The site on FliS, a flagellar protein from Bacillales, poses a problem of mixed chemistry. Its helices display methionines, leucines and aromatic rings among acidic and other polar side chains. A binder has to cover the greasy groups while leaving the polar ones either water or a hydrogen-bonding partner.

The target sequence is: MAIINPYQTYQQNSVMTASPQELTLMLYSGSVKFIKIAKRAMNDKNFQEKNTNIIKAQNIILELRSTLNSDIDMSTGLEQMYEYMYSRLLEANMKNDLEALEEVETLMTDMRNTWKQAMALARKN

The starting binder, a nanobody, is: QLQLVESGGGLVQAGGSMRLSCAASRNVTGLFVGWHRQAPGKQRELVAKIWSTWTDYADSVKGRFTISRDNTKNTVYLQMNSLKVEDTAVYYCAADNFPILKIYWGQGTQVTVSS

A model of the two together, with the target as the first chain:
Amino acid sequence: MAIINPYQTYQQNSVMTASPQELTLMLYSGSVKFIKIAKRAMNDKNFQEKNTNIIKAQNIILELRSTLNSDIDMSTGLEQMYEYMYSRLLEANMKNDLEALEEVETLMTDMRNTWKQAMALARKN
Amino acid sequence: QLQLVESGGGLVQAGGSMRLSCAASRNVTGLFVGWHRQAPGKQRELVAKIWSTWTDYADSVKGRFTISRDNTKNTVYLQMNSLKVEDTAVYYCAADNFPILKIYWGQGTQVTVSS
Repeated sequence: MAIINPYQTYQQNSVMTASPQELTLMLYSGSVKFIKIAKRAMNDKNFQEKNTNIIKAQNIILELRSTLNSDIDMSTGLEQMYEYMYSRLLEANMKNDLEALEEVETLMTDMRNTWKQAMALARKN
Repeated sequence: QLQLVESGGGLVQAGGSMRLSCAASRNVTGLFVGWHRQAPGKQRELVAKIWSTWTDYADSVKGRFTISRDNTKNTVYLQMNSLKVEDTAVYYCAADNFPILKIYWGQGTQVTVSS
């Protein structure tokens, strides 16, 4: 029997009926989108839009952290990586540091691609 | 599924250097790979980990240890410099497939640092 995550039921009220795995992929994809918008806004000196989109990306990171199972060493590693990215986004926002945004974009893109690949493998089985 | 084999351990004098290798039975691109150690009478602790372009280290080893990987050889390395007696421990390689939340452990390799 599949274990239904009650927090996924709670999260479905705004958009669509997505599986927990699809929701995670959407969160990674959303964070990459917001970081890209923030990079453009930073280059255009639109600091209000930059701030808004960095905060949106940080909120996605908080959501991802809320799904972690702390009983597993990998969960501990993921928590530390999410904490690192959150802090780098904060630094990027405070200092208008484009390189910090690019670093977090790279990490989130790699996480999204890894997650997508794992979902595709599970489908073939 | 995934097998990890550590090598490179042994006896070394304090101040010396040693490189540990963790050979994986398959490609570990996309997995968290880390080194843990357990000293006699102590709990196992994380030493270093790597994922994508990100690395992290325990405070006790920062500046002395470097984790790296060669994806063409499915191997992760731990370069240990300026070794201290307190670095004496069994060192374990661990790999985690973060999408499925499963962790794989190696058998461990002994590192002994003599004064």

Every structure and binding effect here comes from computation, not experiment. Numbering is sequential along each chain and follows no antibody scheme. Each mutant is compared with the parent, the best design so far.

The first mutant has glutamine in place of Gly30, methionine in place of Trp54 and asparagine in place of Pro99, and its predicted affinity falls sharply. In the parent, Trp54 of CDR2 lies against the target's Gln80, Met81, Tyr84 and Leu107, Pro99 of CDR3 meets target Trp115 and Ala118, and Gly30 of CDR1 grazes target Thr114. The mutant cannot be placed reliably. Lost nonpolar packing is a plausible cause, but no single mutation can be blamed.

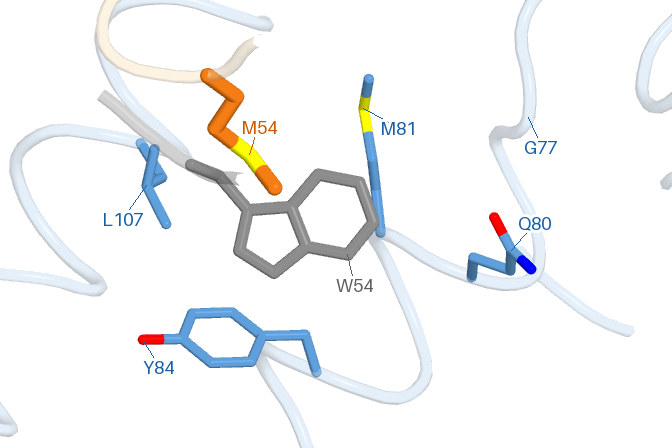
Methionine in place of Trp54 near target Gln80, Met81, Tyr84 and Leu107, with the old side chain gray, the new one orange and target residues blue. The close-ups each come from a single predicted structure, whose polar contacts are dashed; only those that persist from model to model count as bonds in the text.

The form with valine in place of Phe32 is predicted to perform far worse than the parent. This CDR1 ring rests on the target's Gly77, Leu78 and Met81, and with valine no dependable binding geometry emerges. Glycine leaves a helix backbone open to a flat ring, and a short, branched valine probably cannot cover it.

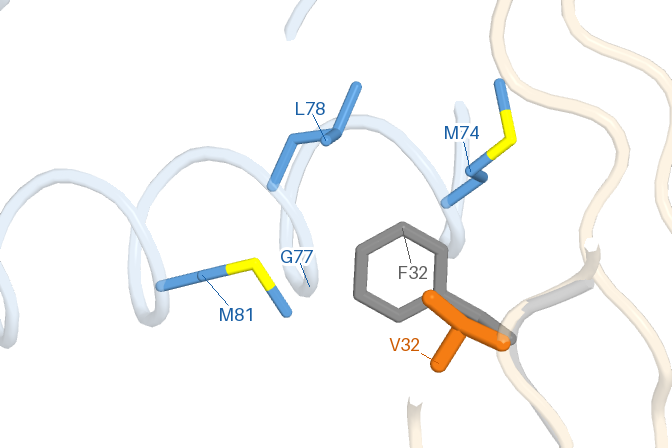
Valine in place of Phe32, overlaid on the parent's pose, with target Gly77, Leu78 and Met81.

If arginine is put in place of Phe32 and tyrosine in place of Trp51, binding is likely to be far poorer. The parent's Trp51, in CDR2, covers target Met81, Asp110 and Met111, so both mutations alter rings that touch Met81. The mutant's placement is uncertain. Burying arginine's charge among nonpolar groups may be costly, and the effect of tyrosine cannot be separated from it.

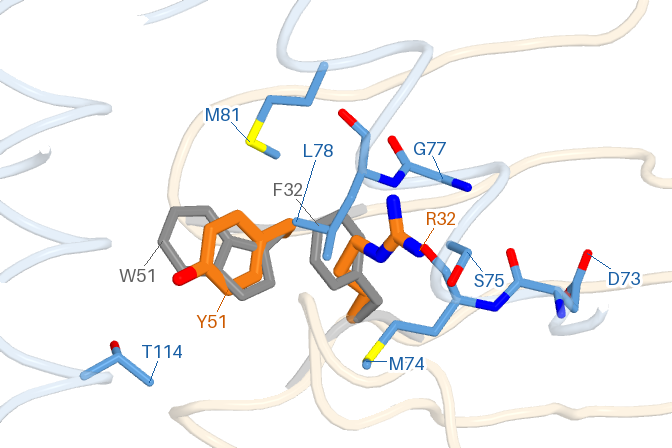
Arginine in place of Phe32 and tyrosine in place of Trp51, overlaid on the parent's pose, with target Gly77, Leu78, Met81 and Thr114.

Put glutamine in place of Trp54 and methionine in place of Asp96, and the modelled binder ends up much weaker. Asp96 of CDR3 only brushes target Ser75, whereas Trp54 spans a broad patch. Without a reliable structure, suspicion falls mainly on trading a large indole for a flexible amide.

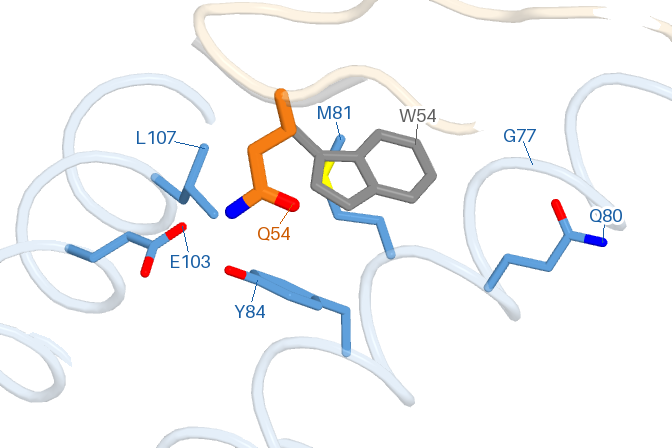
Glutamine in place of Trp54, overlaid on the parent's pose, with target Gln80, Met81, Tyr84 and Leu107.

Should glycine stand in place of Leu101 and valine in place of Ile103, recognition is expected to continue about unaltered. These CDR3 residues lean on target Ile72 and Asp73 respectively, and neither smaller replacement keeps a steady contact. Those contacts therefore seem to contribute little. The parent is retained.

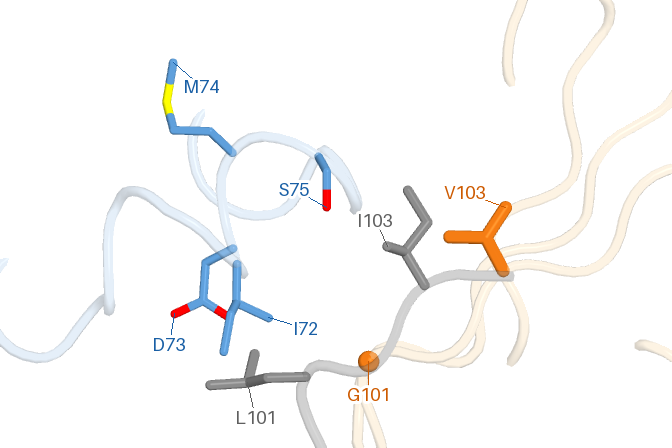
Glycine in place of Leu101 and valine in place of Ile103, with target Ile72, Asp73 and Met74.

Were the binder to take serine in place of Asp96 and tyrosine in place of Leu101, the predicted result would be weaker binding. The original residues lie by target Ser75 and Ile72, and the mutant finds no convincing pose. Since position 101 tolerates glycine, losing leucine is an unlikely explanation. Tyrosine may be too bulky, or Asp96 may help shape the loop.

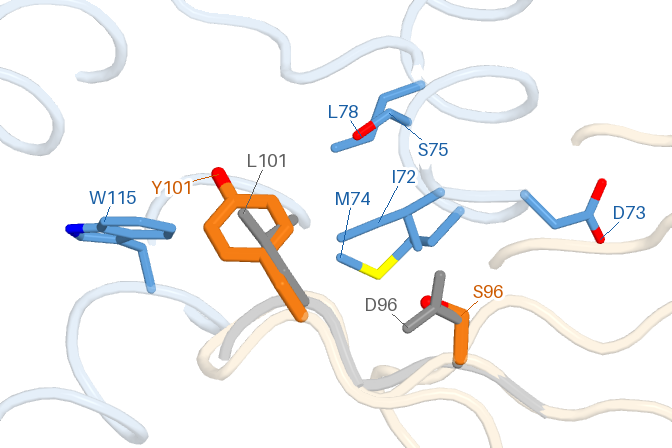
Serine in place of Asp96 and tyrosine in place of Leu101, overlaid on the parent's pose, with target Ile72, Met74 and Ser75.

The mutant with asparagine in place of Asp56 shows a gain in predicted affinity. This CDR2 position makes only glancing contact with target Gln80 before and after, so the contacts do not explain the gain. A neutral amide may be cheaper to shield from water than a carboxylate. This mutant becomes the parent.

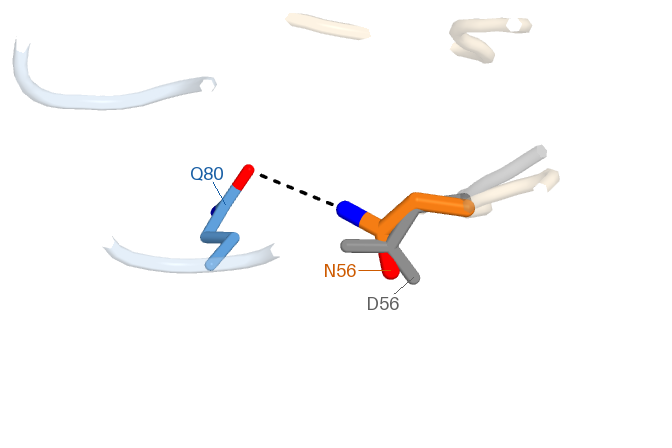
Asparagine in place of Asp56, beside target Gln80.

The form with isoleucine in place of Phe32 and lysine in place of Phe98 is computed to perform far worse than the parent. Phe98 of CDR3 sits among the target's Met74, Leu78, Met111, Thr114 and Trp115, while Phe32 covers target Leu78 and Met81. No trustworthy complex results. Lysine probably suits such greasy surroundings poorly, though losing the ring at 32 might suffice.

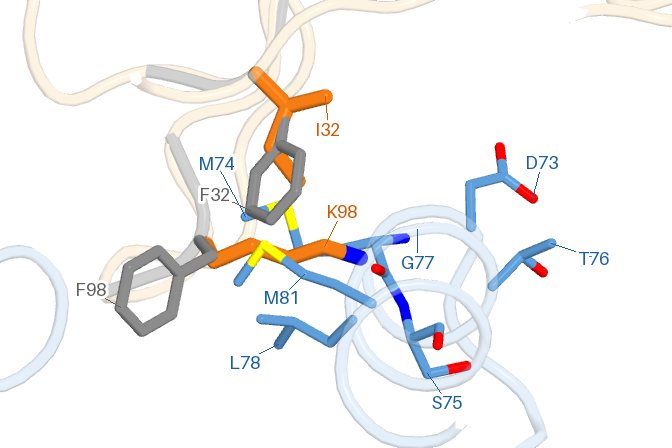
Isoleucine in place of Phe32 and lysine in place of Phe98, overlaid on the parent's pose, with target Met74, Leu78 and Met81.

If aspartate goes in place of Asn97, tryptophan in place of Pro99 and threonine in place of Ile103, binding is likely to be better. Trp99 meets the same target residues as proline, Thr114, Trp115 and Ala118, perhaps burying more of their surface. Position 97 still grazes target Met74, and 103 trades its contact with target Asp73 for a light touch on Met74. The binder's Phe98 loses target Thr114. The credit cannot be divided, and all three CDR3 mutations are carried forward.

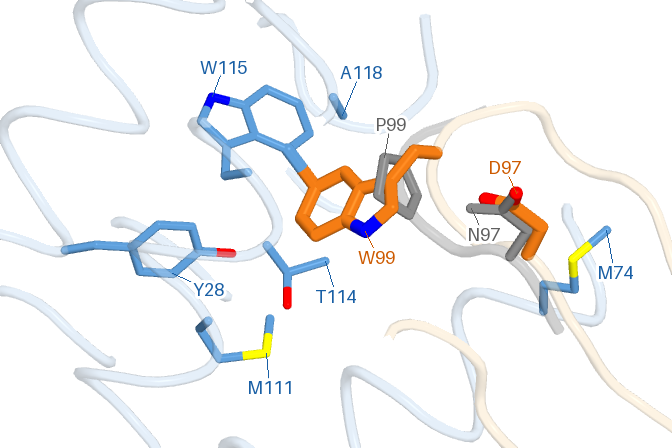
Tryptophan in place of Pro99 and aspartate in place of Asn97, with target Met74, Thr114, Trp115 and Ala118.

Put valine in place of Trp51 and leucine in place of Lys102, and the binder is predicted to end up much weaker. Val51 keeps target Met81 but loses Asp110 and Met111, and the nanobody shifts. Position 102 skims target Met74, and as leucine also Met1. The shortened reach at 51 is the likelier cause.

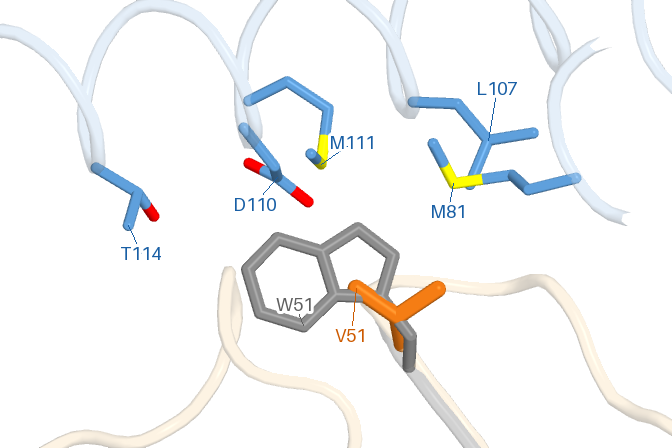
Valine in place of Trp51, with target Met81, Asp110 and Met111.

Should threonine stand in place of Lys49, modelled recognition stays about the same. This CDR2 position gives up a hydrogen bond to target Gln80, and the binder's Ser52 loses its packing against target Asp110. As the nanobody moves, however, its His36 meets target Ser75, and its Asp96 touches target Thr76 and hydrogen-bonds to the backbone of Gly77. Gains and losses appear to cancel, and the parent keeps lysine.

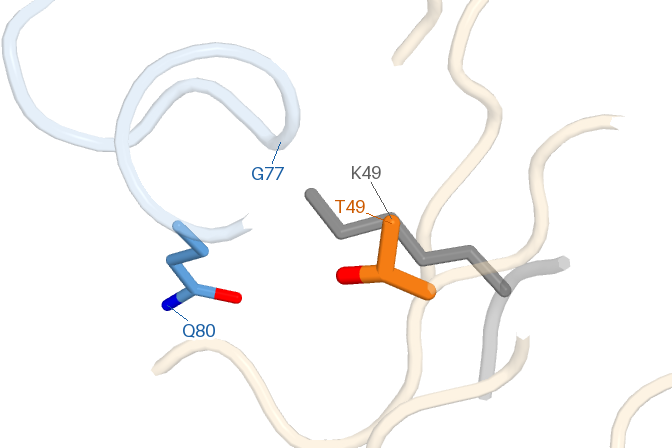
Threonine in place of Lys49, with target Gly77 and Gln80.

Were the binder to take aspartate in place of Trp54, phenylalanine in place of Lys102 and glutamine in place of Thr103, a large loss of binding would be expected. The two CDR3 residues merely brush target Met74 in the parent. The mutant has no reliable geometry, but a small, charged aspartate seems a poor cover for target Met81, Tyr84 and Leu107.

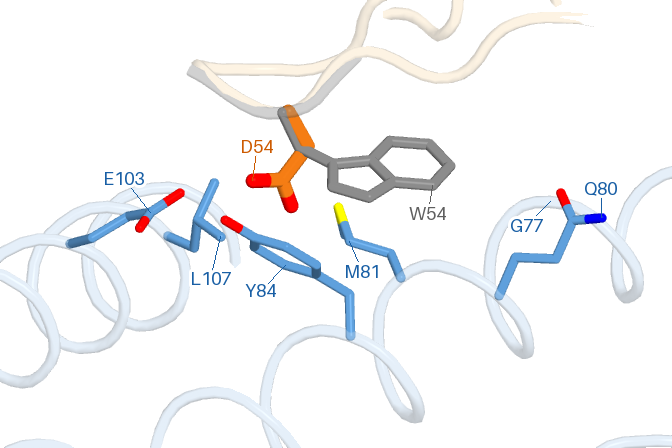
Aspartate in place of Trp54, overlaid on the parent's pose, with target Met81, Tyr84, Glu103 and Leu107.

The mutant with aspartate in place of Phe32, tyrosine in place of Ser52 and tyrosine in place of Asn56 shows a steep drop in predicted affinity. It gives up the ring on target Gly77, Leu78 and Met81, the serine that hydrogen-bonds to target Asp110, and the amide near target Gln80. Its placement is unresolved. Charge at 32 and crowding at 52 are both plausible causes.

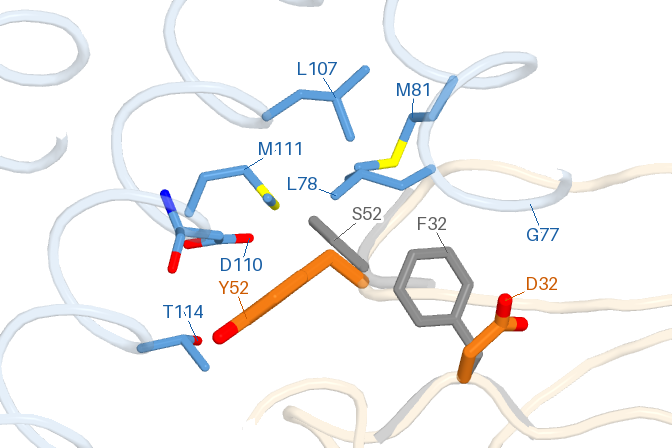
Aspartate in place of Phe32 and tyrosine in place of Ser52, overlaid on the parent's pose, with target Leu78, Met81 and Asp110.

The form with phenylalanine in place of Trp51 and tyrosine in place of Trp99 is predicted to perform far better than the parent. Phe51 preserves the contacts with target Met81, Asp110 and Met111. Tyr99 keeps target Trp115 and Ala118, leaves Thr114, and adds Gln21 and Met119. Elsewhere, the binder's Asn56 gains a hydrogen bond to target Gln80, and its Phe98 settles against target Tyr28 and Thr114. The smaller rings may let the whole interface seat more closely, although neither is tested alone. Both pass into the new parent.

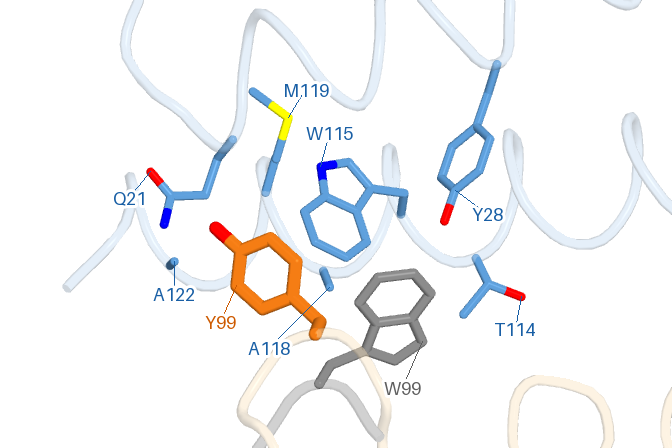
Tyrosine in place of Trp99, with target Gln21, Trp115, Ala118 and Met119.

If lysine is put in place of Phe51, binding is likely to be poorer. Lysine forms a salt bridge with target Asp110 and a hydrogen bond to Thr114, but the packing on Met81 and Met111 disappears, as does the hydrogen bond from the binder's Ser52 to Asp110. The new ion pair apparently does not repay what it displaces.

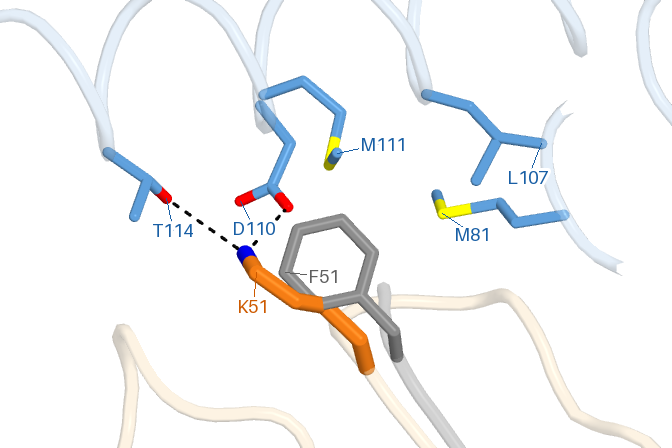
Lysine in place of Phe51, with target Met81, Asp110, Met111 and Thr114.

Put histidine in place of Phe32, leucine in place of Trp54 and isoleucine in place of Leu101, and the modelled binder ends up far weaker. Both parent rings touch target Met81, while Leu101 rests on target Ile72 and Met74. No credible pose is found. Histidine may be too polar or leucine too small, but this mutant cannot tell us which.

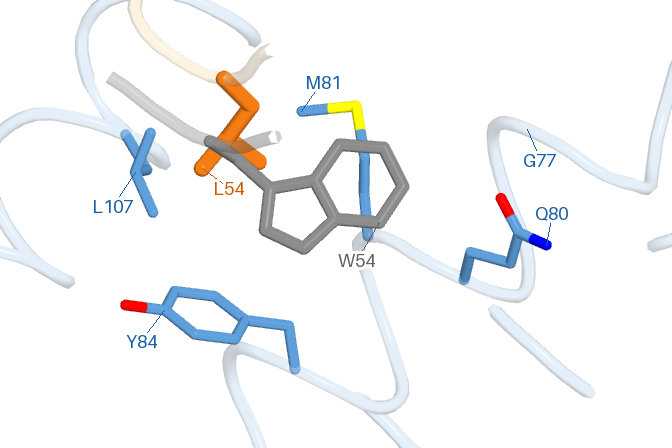
Leucine in place of Trp54, with target Gln80, Met81, Tyr84 and Leu107.

Should phenylalanine stand in place of Asp97, recognition is expected to remain much the same. Aspartate grazes target Met74, and the ring only skims Ile72 and Thr76. The nanobody shifts so that its Phe32 gains target Thr76 and Met111 and its Lys49 hydrogen-bonds to the backbone of target Ser75. Meanwhile its Asp96, Phe98 and Tyr99 lose target Met74, Tyr28 and Gln21 respectively. The exchange seems even, and the parent stands.

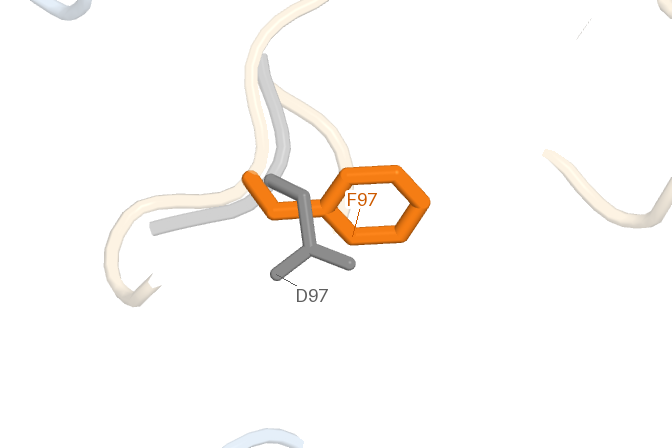
Phenylalanine in place of Asp97, with no target residue close enough to be drawn.

The best design of the series differs from the start by Phe51, Asn56, Asp97, Tyr99 and Thr103. It is predicted to bind far better, through a confidently modelled interface.

Its sequence is: QLQLVESGGGLVQAGGSMRLSCAASRNVTGLFVGWHRQAPGKQRELVAKIFSTWTNYADSVKGRFTISRDNTKNTVYLQMNSLKVEDTAVYYCAADDFYILKTYWGQGTQVTVSS

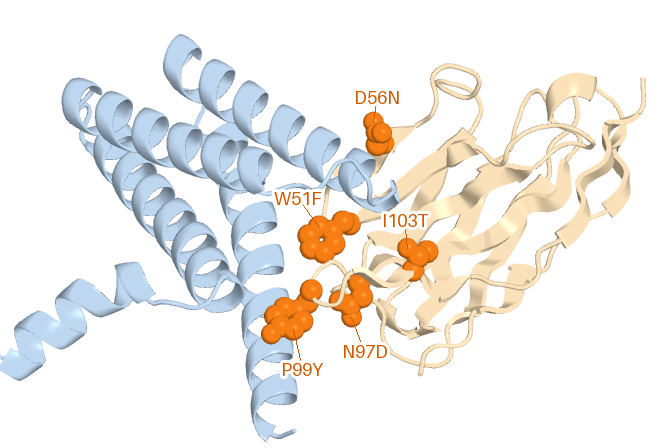
The whole final complex, with the target pale blue, the binder pale orange and the side chains that differ from the start as orange spheres.

On this target, the predictions favor aromatic rings from all three CDRs laid across the nonpolar helix faces. The binder's Phe32, Phe51 and Trp54 surround target Met81, its Phe98 lies among target Tyr28, Leu78, Met111, Thr114 and Trp115, and its Tyr99 extends the cover to target Ala118 and Met119. Single mutations support the rings at 32 and 51, while the case for the others rests on combined mutations and contacts. The largest ring is not always preferred, since Phe51 with Tyr99 outperforms a pair of tryptophans.

For the polar groups, the predictions favor compact, neutral partners: Ser52 for target Asp110 and Asn56 for target Gln80. Binder positions 49, 97, 101 and 103 allow some variation, though bulk at 101 is suspect. The changes to avoid are shrinking the central rings to aliphatic side chains or replacing them with charges, even where a salt bridge is on offer.